A nanobody against TehB, step by step

An aspartate, its acidic side chain able to accept hydrogen bonds, sits where a loop runs into a strand in the tellurite resistance protein TehB from Burkholderiales. This protein, or possibly one domain of it, is our target, and the binder is a 126-residue nanobody. All structures and binding outcomes here come from computer prediction, not measurement.

Target sequence: MTCSPHPAAVTAAPSAWVQRFAHLLPPGAQVLDLACGSGRHARWLAAQGHAVTGVDRDAHALAALPPEVDTLVADLENAPWPLPDRHFDAVVVTNYLWRPLWPQVLASIRPGGVLLYETFAQGNAAYGKPSRPDFLLAPGELLQVCAGWTVVAYEHGLLRQPERVVQRVAAIAPGLTASPPVALSA

Starting nanobody: QVQLVESGGGLVQAGDSLRLSCAASGRTSSIRAVAWFRQAPGKEREFVAAISWRHGNPYYADSVRGRFTISKDNAKNTVNLRMNSLKSEDTAIYYCAANGLPLYYGYFSEEEFDYWGQGTQVTVSS

The predicted pose of the binder on its target:
Amino acid sequence: MTCSPHPAAVTAAPSAWVQRFAHLLPPGAQVLDLACGSGRHARWLAAQGHAVTGVDRDAHALAALPPEVDTLVADLENAPWPLPDRHFDAVVVTNYLWRPLWPQVLASIRPGGVLLYETFAQGNAAYGKPSRPDFLLAPGELLQVCAGWTVVAYEHGLLRQPERVVQRVAAIAPGLTASPPVALSA
Amino acid sequence: QVQLVESGGGLVQAGDSLRLSCAASGRTSSIRAVAWFRQAPGKEREFVAAISWRHGNPYYADSVRGRFTISKDNAKNTVNLRMNSLKSEDTAIYYCAANGLPLYYGYFSEEEFDYWGQGTQVTVSS
């Protein structure tokens, strides 16, 4: 028996944001899909040849992921950071916000590595849940989190189908030396 | 069925290094993770280190982090534990275990592992 994930959640397509900026990842990148749920990004990125680790508290969701995705059951909010020995070429976070975690998320990204972050933001209360301010990114918040990083793209606004307000960023961690310009599109 | 056979135990002095090996055989395609546990006399069995089977991603108990290294030799279906800077409190029987379910960080419980080796003794004298 499962109080199973909604079938759409298991088969949900990767975010258009993740798809748009996946070209920033080197071939065969080490990727963390943090709070990955049913693993729509983990599955998609693994199919692109990346070495993906999916982390979530939902052991049922993780057990359903294909064997080419490494999985780790963890409580990101009430336990220590679960990956102190790992560093990644990219970290993907979608539909998840736990602000105390940000220093660990950023530190887990290698110099020149990529952050793709997308979650609900101020304005979403008019369209649905989440609606409480502590679950919503404040205007400009991801820009502040990525201070000192190269922000490739940043958006805060209304998406449709379904209607929701999100904030999202594609950002590159500082390197040891200056980097050449990155492509804004594949 | 998966069979696990440990080797490499022995008597060493504090500060020495030792390498344990765990050879897996049988239906190894069902394995998601392999771990080392240890049991000192009069103590409960405790987690030492684990490695994911497919990608070789390591996880360590706090007491061994920085001193022990877990790795996998895919050609031999063997998981190795290199133990550096050994201390007398590392004295224990070391067990290899395998699991077909996702690993739980922060609490690697022995009941999450389906298959177990017979153990190999490590003794660290000072």
């Amino acid at each position: 028996m499962t109080c199973s994930p909604h079938p759409a959640a298991v088969t949900a397509a990767p975010s258009a944001w993740v798809q748009r900026f996946a070209h920033l990842l080197p071939p065969g990148a080490q990727v963390l899909d943090l709070a990955c749920g049913s693993g729509r990004h983990a599955r998609w990125l693994a199919a692109q040849g990346h070495a993906v680790t999916g982390v979530d508290r939902d052991a049922h969701a993780l057990a359903a992921l294909p064997p080419e995705v490494d999985t780790l059951v963890a409580d990101l909010e009430n336990a220590p950071w679960p990956l102190p020995d790992r560093h990644f070429d990219a970290v993907v976070v979608t539909n998840y916000l736990w602000r105390p975690l940000w220093p660990q998320v950023l530190a887990s990204i290698r110099p020149g590595g990529v952050l793709l972050y997308e979650t609900f933001a101020q304005g979403n209360a008019a369209y649905g849940k989440p609606s409480r301010p502590d679950f919503l990114l404040a205007p400009g918040e991801l820009l502040q989190v990525c201070a000192g990083w190269t922000v490739v793209a940043y958006e805060h606004g209304l998406l449709r189908q379904p209607e929701r307000v999100v904030q999202r960023v594609a950002a590159i961690a500082p390197g040891l030396t200056a980097s050449p310009p990155v492509a804004l599109s594949a | 069925q998966v069979q696990l056979v440990e080797s490499g135990g022995g008597l060493v002095q504090a500060g020495d290094s030792l390498r344990l090996s765990c050879a897996a055989s049988g239906r190894t395609s069902s394995i998601r993770a392999v771990a080392w546990f240890r049991q000192a006399p009069g103590k409960e069995r405790e987690f030492v280190a684990a490695i994911s089977w497919r990608h070789g991603n390591p996880y360590y108990a706090d007491s061994v982090r920085g001193r022990f290294t877990i790795s996998k030799d895919n050609a031999k279906n063997t998981v190795n534990l290199r133990m550096n800077s050994l201390k007398s409190e590392d004295t224990a029987i070391y067990y290899c275990a395998a699991n077909g379910l996702p690993l739980y960080y922060g609490y690697f419980s022995e009941e999450e592992f389906d298959y177990w080796g017979q153990g190999t003794q490590v003794t660290v004298s000072s």

Residues are numbered sequentially along each chain, not by an antibody scheme. Each step mutates the template, meaning the best design so far. The starting nanobody has no reliable placement on the target, so its residues have no known partners.

Step 1. Tell me whether changing the binder's Tyr59 to Leu, in CDR2, affects binding. Prediction: it seems to, and binding weakens. The aromatic ring and hydroxyl are gone, but with neither version reliably placed, no contact explains the loss.

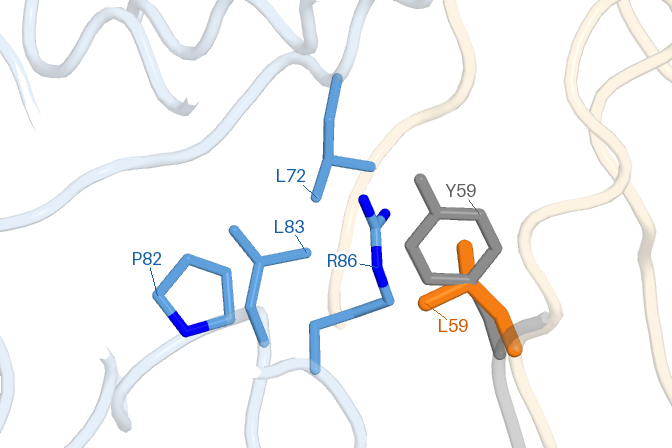
Tyr59 to Leu near target Leu72, Pro82, Leu83 and Arg86, with the old side chain gray, the new one orange and target residues blue. These views use one predicted model apiece and draw its polar contacts as dashes; the text counts only contacts that most of the models share.

Step 2. Does combining His55 to Lys in CDR2 with Tyr104 to Trp in CDR3 make this a weaker binder? Prediction: yes, weaker. A flexible positive charge and a larger ring leave the pose unsettled, and their effects cannot be separated.

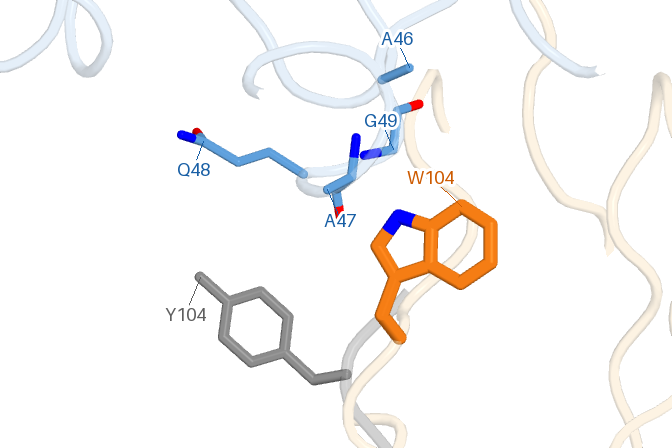
Tyr104 to Trp near target Ala46, Ala47, Gln48 and Gly49, with the old binder laid onto the new pose.

Step 3. Would swapping the template for a variant with Arg32 to Thr in CDR1 and Tyr105 to Val in CDR3 improve our hit? Prediction: no, a setback. Both side chains shrink, and there is still no dependable interface to show which matters.

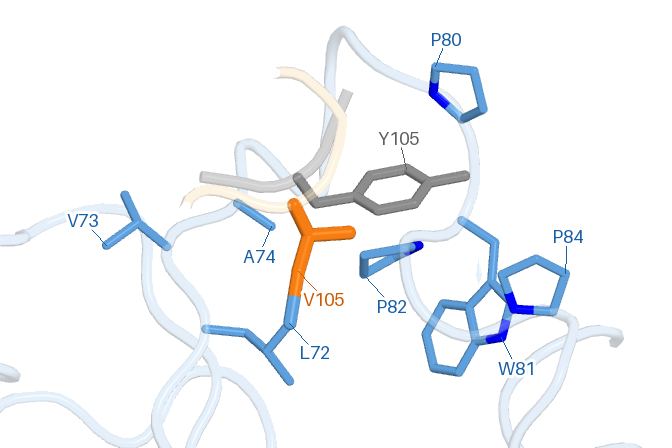
Tyr105 to Val near target Leu72, Val73, Ala74 and Pro82.

Step 4. Tighter or looser binding after Arg32 to Tyr and Tyr105 to Phe? Prediction: looser. Aromatic rings at these same positions also leave the placement uncertain.

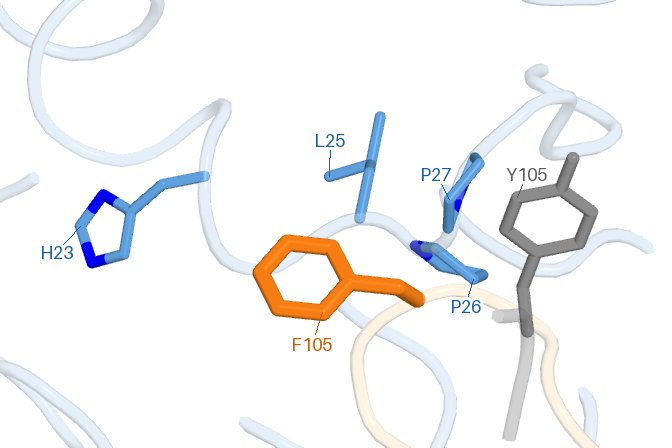
Tyr105 to Phe near target His23, Leu25, Pro26 and Pro27, with the old binder laid onto the new pose.

Step 5. Answer with up, down or flat: how does Tyr59 to Pro affect binding? Prediction: down. Proline restricts the backbone, but the pose is too doubtful to confirm that as the cause.

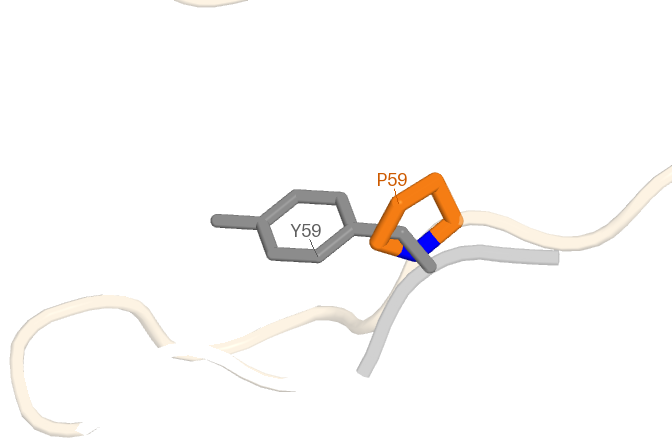
Tyr59 to Pro, with the old binder laid onto the new pose and no target residue close enough to draw.

Step 6. Tell me whether Ser52 to Val in CDR2, together with Tyr104 to Phe, affects binding. Prediction: it appears to weaken it. Each mutation removes a hydroxyl, though no clear pose emerges to show whether either is missed.

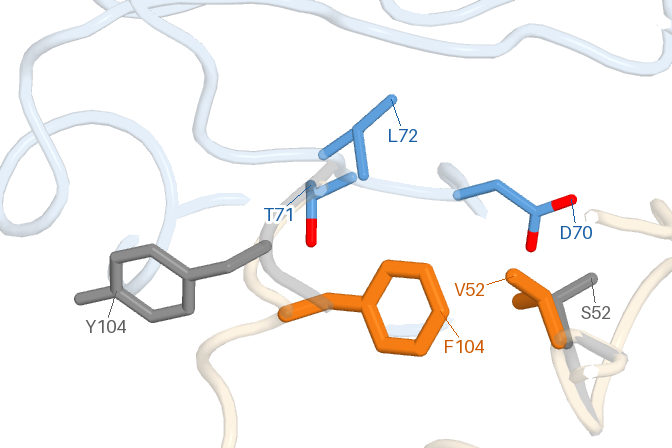
Ser52 to Val and Tyr104 to Phe near target Asp70, Thr71 and Leu72, with the old binder laid onto the new pose.

Step 7. Does Ser52 to Thr with Tyr105 to Val make a weaker binder? Prediction: no, a stronger one, with a well-defined pose. Thr52 rests against the target's Asp70 and hydrogen-bonds to it. Val105 lies against target Leu72 and Pro82, and its backbone bonds to that of Val73.

Threonine offers a hydroxyl on a compact, branched side chain, while valine suits a strand-like backbone and nonpolar neighbors. Both may help, though Val105 was not enough alongside Thr32 in step 3. This pair becomes the template.

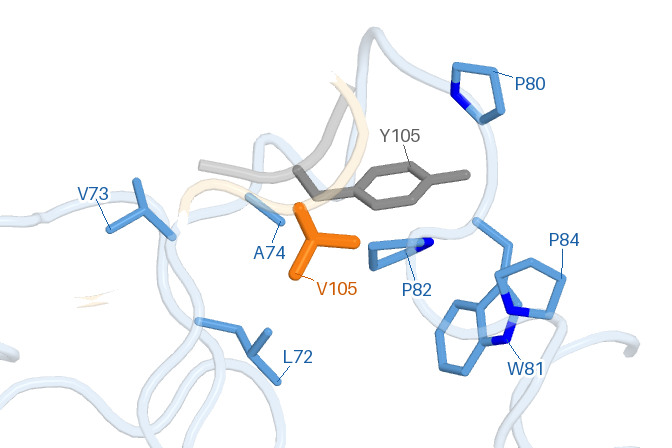
Tyr105 to Val beside target Leu72, Val73, Ala74 and Pro82.

Step 8. In CDR2, Thr52 bonds to target Asp70 and Arg54 touches target Glu68. Would taking Thr52 to Tyr and Arg54 to Asn improve our hit? Prediction: no, a major setback. The defined pose disappears. Tyrosine may be too long to put its hydroxyl where threonine's was, although the mutations are not tested apart.

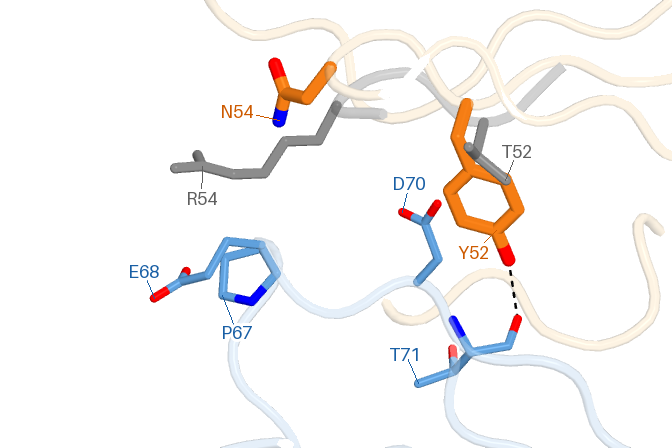
Thr52 to Tyr and Arg54 to Asn near target Pro67, Glu68, Asp70 and Thr71.

Step 9. Arg54 still leans on target Glu68. Tighter or looser after Arg54 to His alone? Prediction: tighter. His54 keeps that contact, and the binder's Leu103 now reaches target Leu72. A full positive charge seems unnecessary here despite the acidic neighbor, and a shorter side chain may let the loops seat better. His54 joins the template.

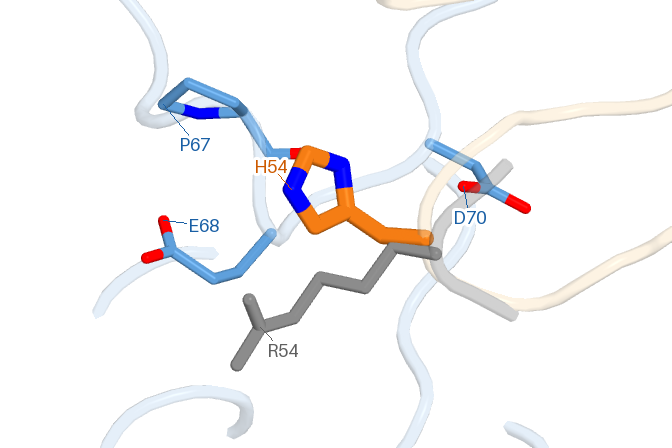
Arg54 to His beside target Pro67, Glu68 and Asp70.

Step 10. In CDR1, Ser29 has no lasting partner, while Arg32 hydrogen-bonds to target Thr71 and the backbone of Ala63 and Leu65. Up, down or flat for Ser29 to Leu with Arg32 to Phe? Prediction: sharply down, with no reliable placement. Phenylalanine's ring cannot donate those bonds, making position 32 the likelier cause.

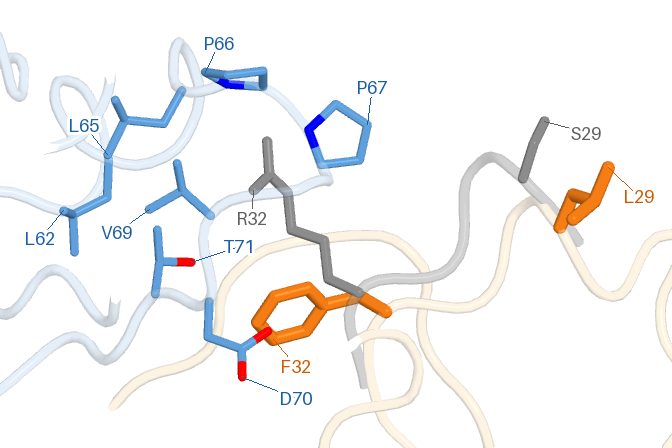
Arg32 to Phe and Ser29 to Leu near target Leu62, Leu65, Pro66 and Thr71.

Step 11. Arg32 holds those same bonds, and Val105 contacts target Leu72, Val73 and Pro82. Tell me whether Arg32 to Tyr with Val105 to Leu affects binding. Prediction: it seems to weaken it greatly, and the pose is again lost. A tyrosine hydroxyl is probably a poor substitute for arginine's spread of donors, though Leu105 may contribute.

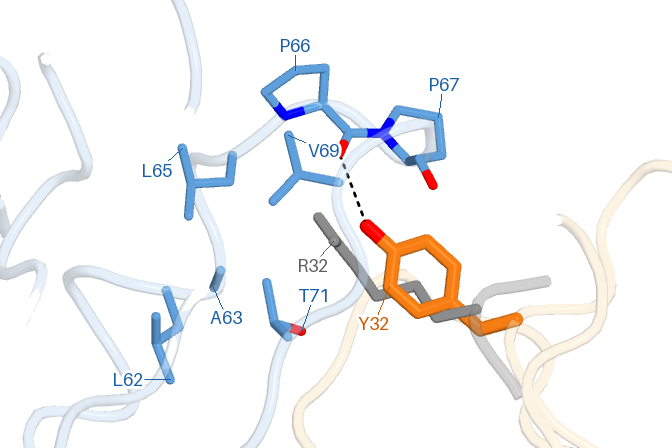
Arg32 to Tyr near target Leu62, Ala63, Leu65 and Thr71.

Step 12. In CDR2, His54 touches target Glu68, while Asn57 bonds to target Asp70 and lies against Arg86. Does His54 to Asn with Asn57 to Ile make a weaker binder? Prediction: no, a much stronger one.

Asn54 keeps the Glu68 contact, bonds to the backbone of Pro67, and engages Asp70 through both side chain and backbone. Ile57 nestles against target Thr53, Leu83 and Arg86. The binder's His55 gains bonds to target Val52 and Asp70, while its Tyr59 gives up Leu83 and Arg86. The pair plausibly sorts the chemistry, with a small amide facing polar groups and a hydrocarbon facing nonpolar surface. Asn54 also appeared in step 8, which casts further suspicion on Tyr52. Both mutations enter the template.

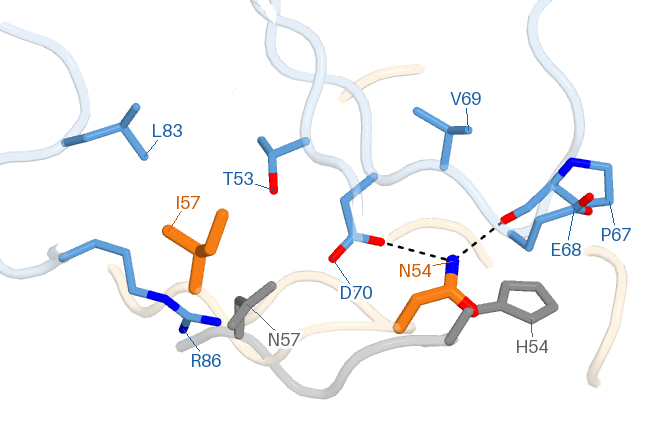
His54 to Asn and Asn57 to Ile among target Thr53, Pro67, Glu68, Asp70, Leu83 and Arg86.

Step 13. Neither Asn99 nor Tyr107, in CDR3, consistently touches the target. Would taking Asn99 to Lys and Tyr107 to Arg improve our hit? Prediction: yes, an improvement. The new residues also lack steady partners, although the binder's Thr52 now meets target Leu72. Added positive charge or altered loop shape might help, but the contacts do not establish why. Both are carried forward.

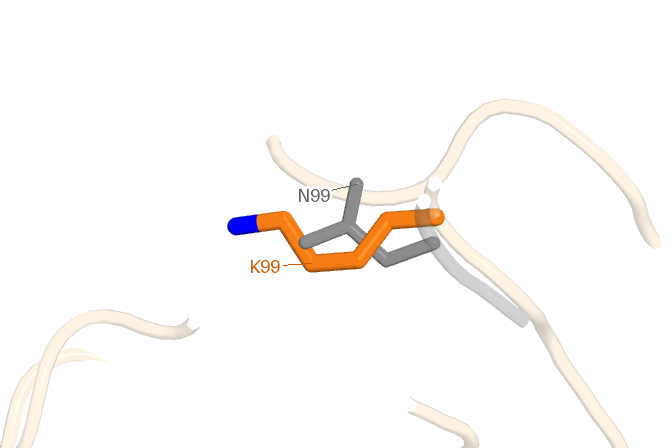
Asn99 to Lys, with no target residue close enough to draw.

Step 14. Tyr59 touches target Leu72 and bonds to the backbone of Pro82, while Val105 contacts Leu72, Val73, Ala74 and Pro82. Tighter or looser after Tyr59 to Ile and Val105 to Leu? Prediction: looser.

Leu105 preserves valine's contacts, but Ile59 has no regular partner. The binder's Ile57 trades target Leu83 for Phe88, its Tyr60 meets Asp85, and its Arg32 loses the bond to Leu65 and its packing against Ala63. Losing tyrosine's reach and hydroxyl is the likelier problem, consistent with steps 1 and 5.

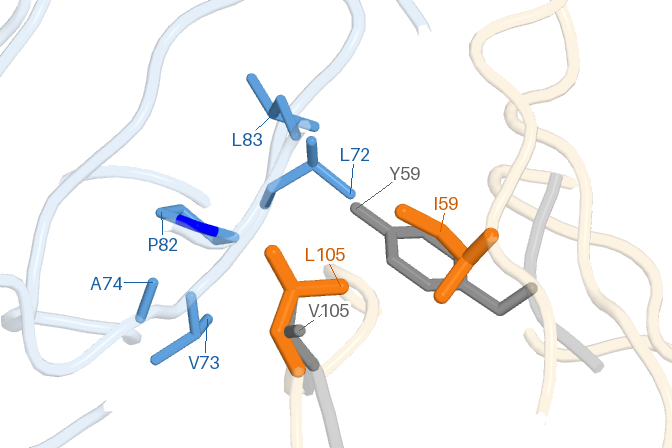
Val105 to Leu and Tyr59 to Ile near target Leu72, Val73, Ala74, Pro82 and Leu83.

Step 15. The backbone of Gly56 in CDR2 bonds to target Arg86, and Tyr104 rests on target Val73. Up, down or flat for Gly56 to Val with Tyr104 to Trp? Prediction: far down, with no trustworthy pose. Valine may distort a turn that needs glycine's flexibility, or tryptophan may crowd the surface. Either could be responsible.

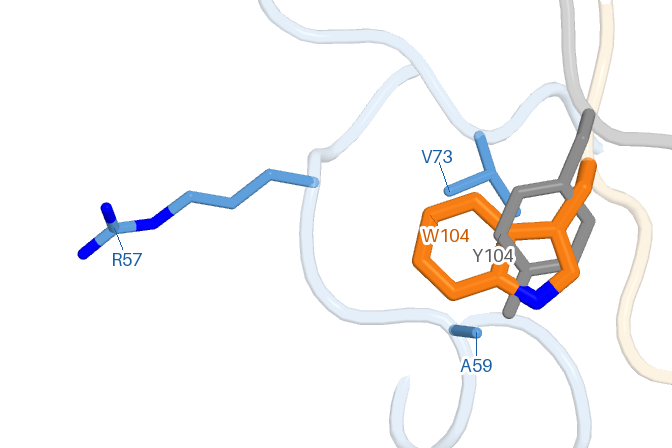
Tyr104 to Trp near target Arg57, Ala59 and Val73, with the variant laid onto the earlier design's pose.

The best design overall comes from step 13, carrying Thr52, Asn54, Ile57, Lys99, Val105 and Arg107. Its modelled interface is well defined, and it is predicted to bind far better than the start.

Final nanobody: QVQLVESGGGLVQAGDSLRLSCAASGRTSSIRAVAWFRQAPGKEREFVAAITWNHGIPYYADSVRGRFTISKDNAKNTVNLRMNSLKSEDTAIYYCAAKGLPLYVGRFSEEEFDYWGQGTQVTVSS

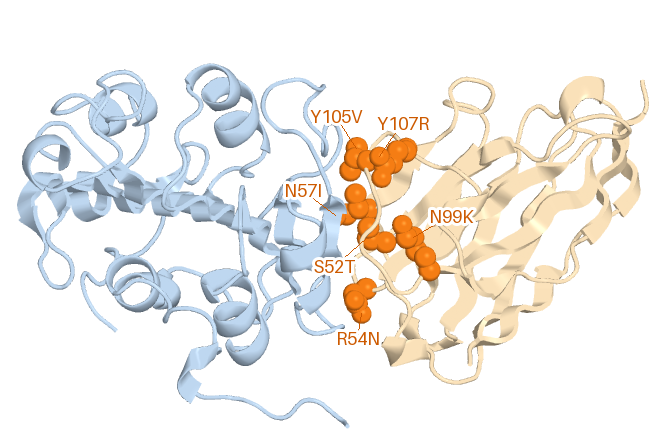
The final complex, with the target pale blue, the binder pale orange and side chains that differ from the start as orange spheres.

The predictions favor a binder that follows the target's strand from Asp70 to Val73. Around Asp70 they favor compact hydrogen-bonding residues, here the binder's Thr52, Asn54 and His55. Toward target Leu72, Pro82 and Leu83 they favor nonpolar side chains, here Ile57, Leu103 and Val105, with the last two pairing their backbones with Val73. Binder Pro102 covers target Leu62, Ala63 and Thr71, and Tyr104 covers Val73.

They also favor keeping the binder's Arg32 to bridge target Ala63, Leu65 and Thr71, Tyr59 to reach Pro82, and Gly56 beside Arg86. Avoid replacing Tyr59 with aliphatic residues. Be wary of aromatics at binder positions 32 and 52, valine at 56 and tryptophan at 104, remembering that each of these was tried only alongside another mutation.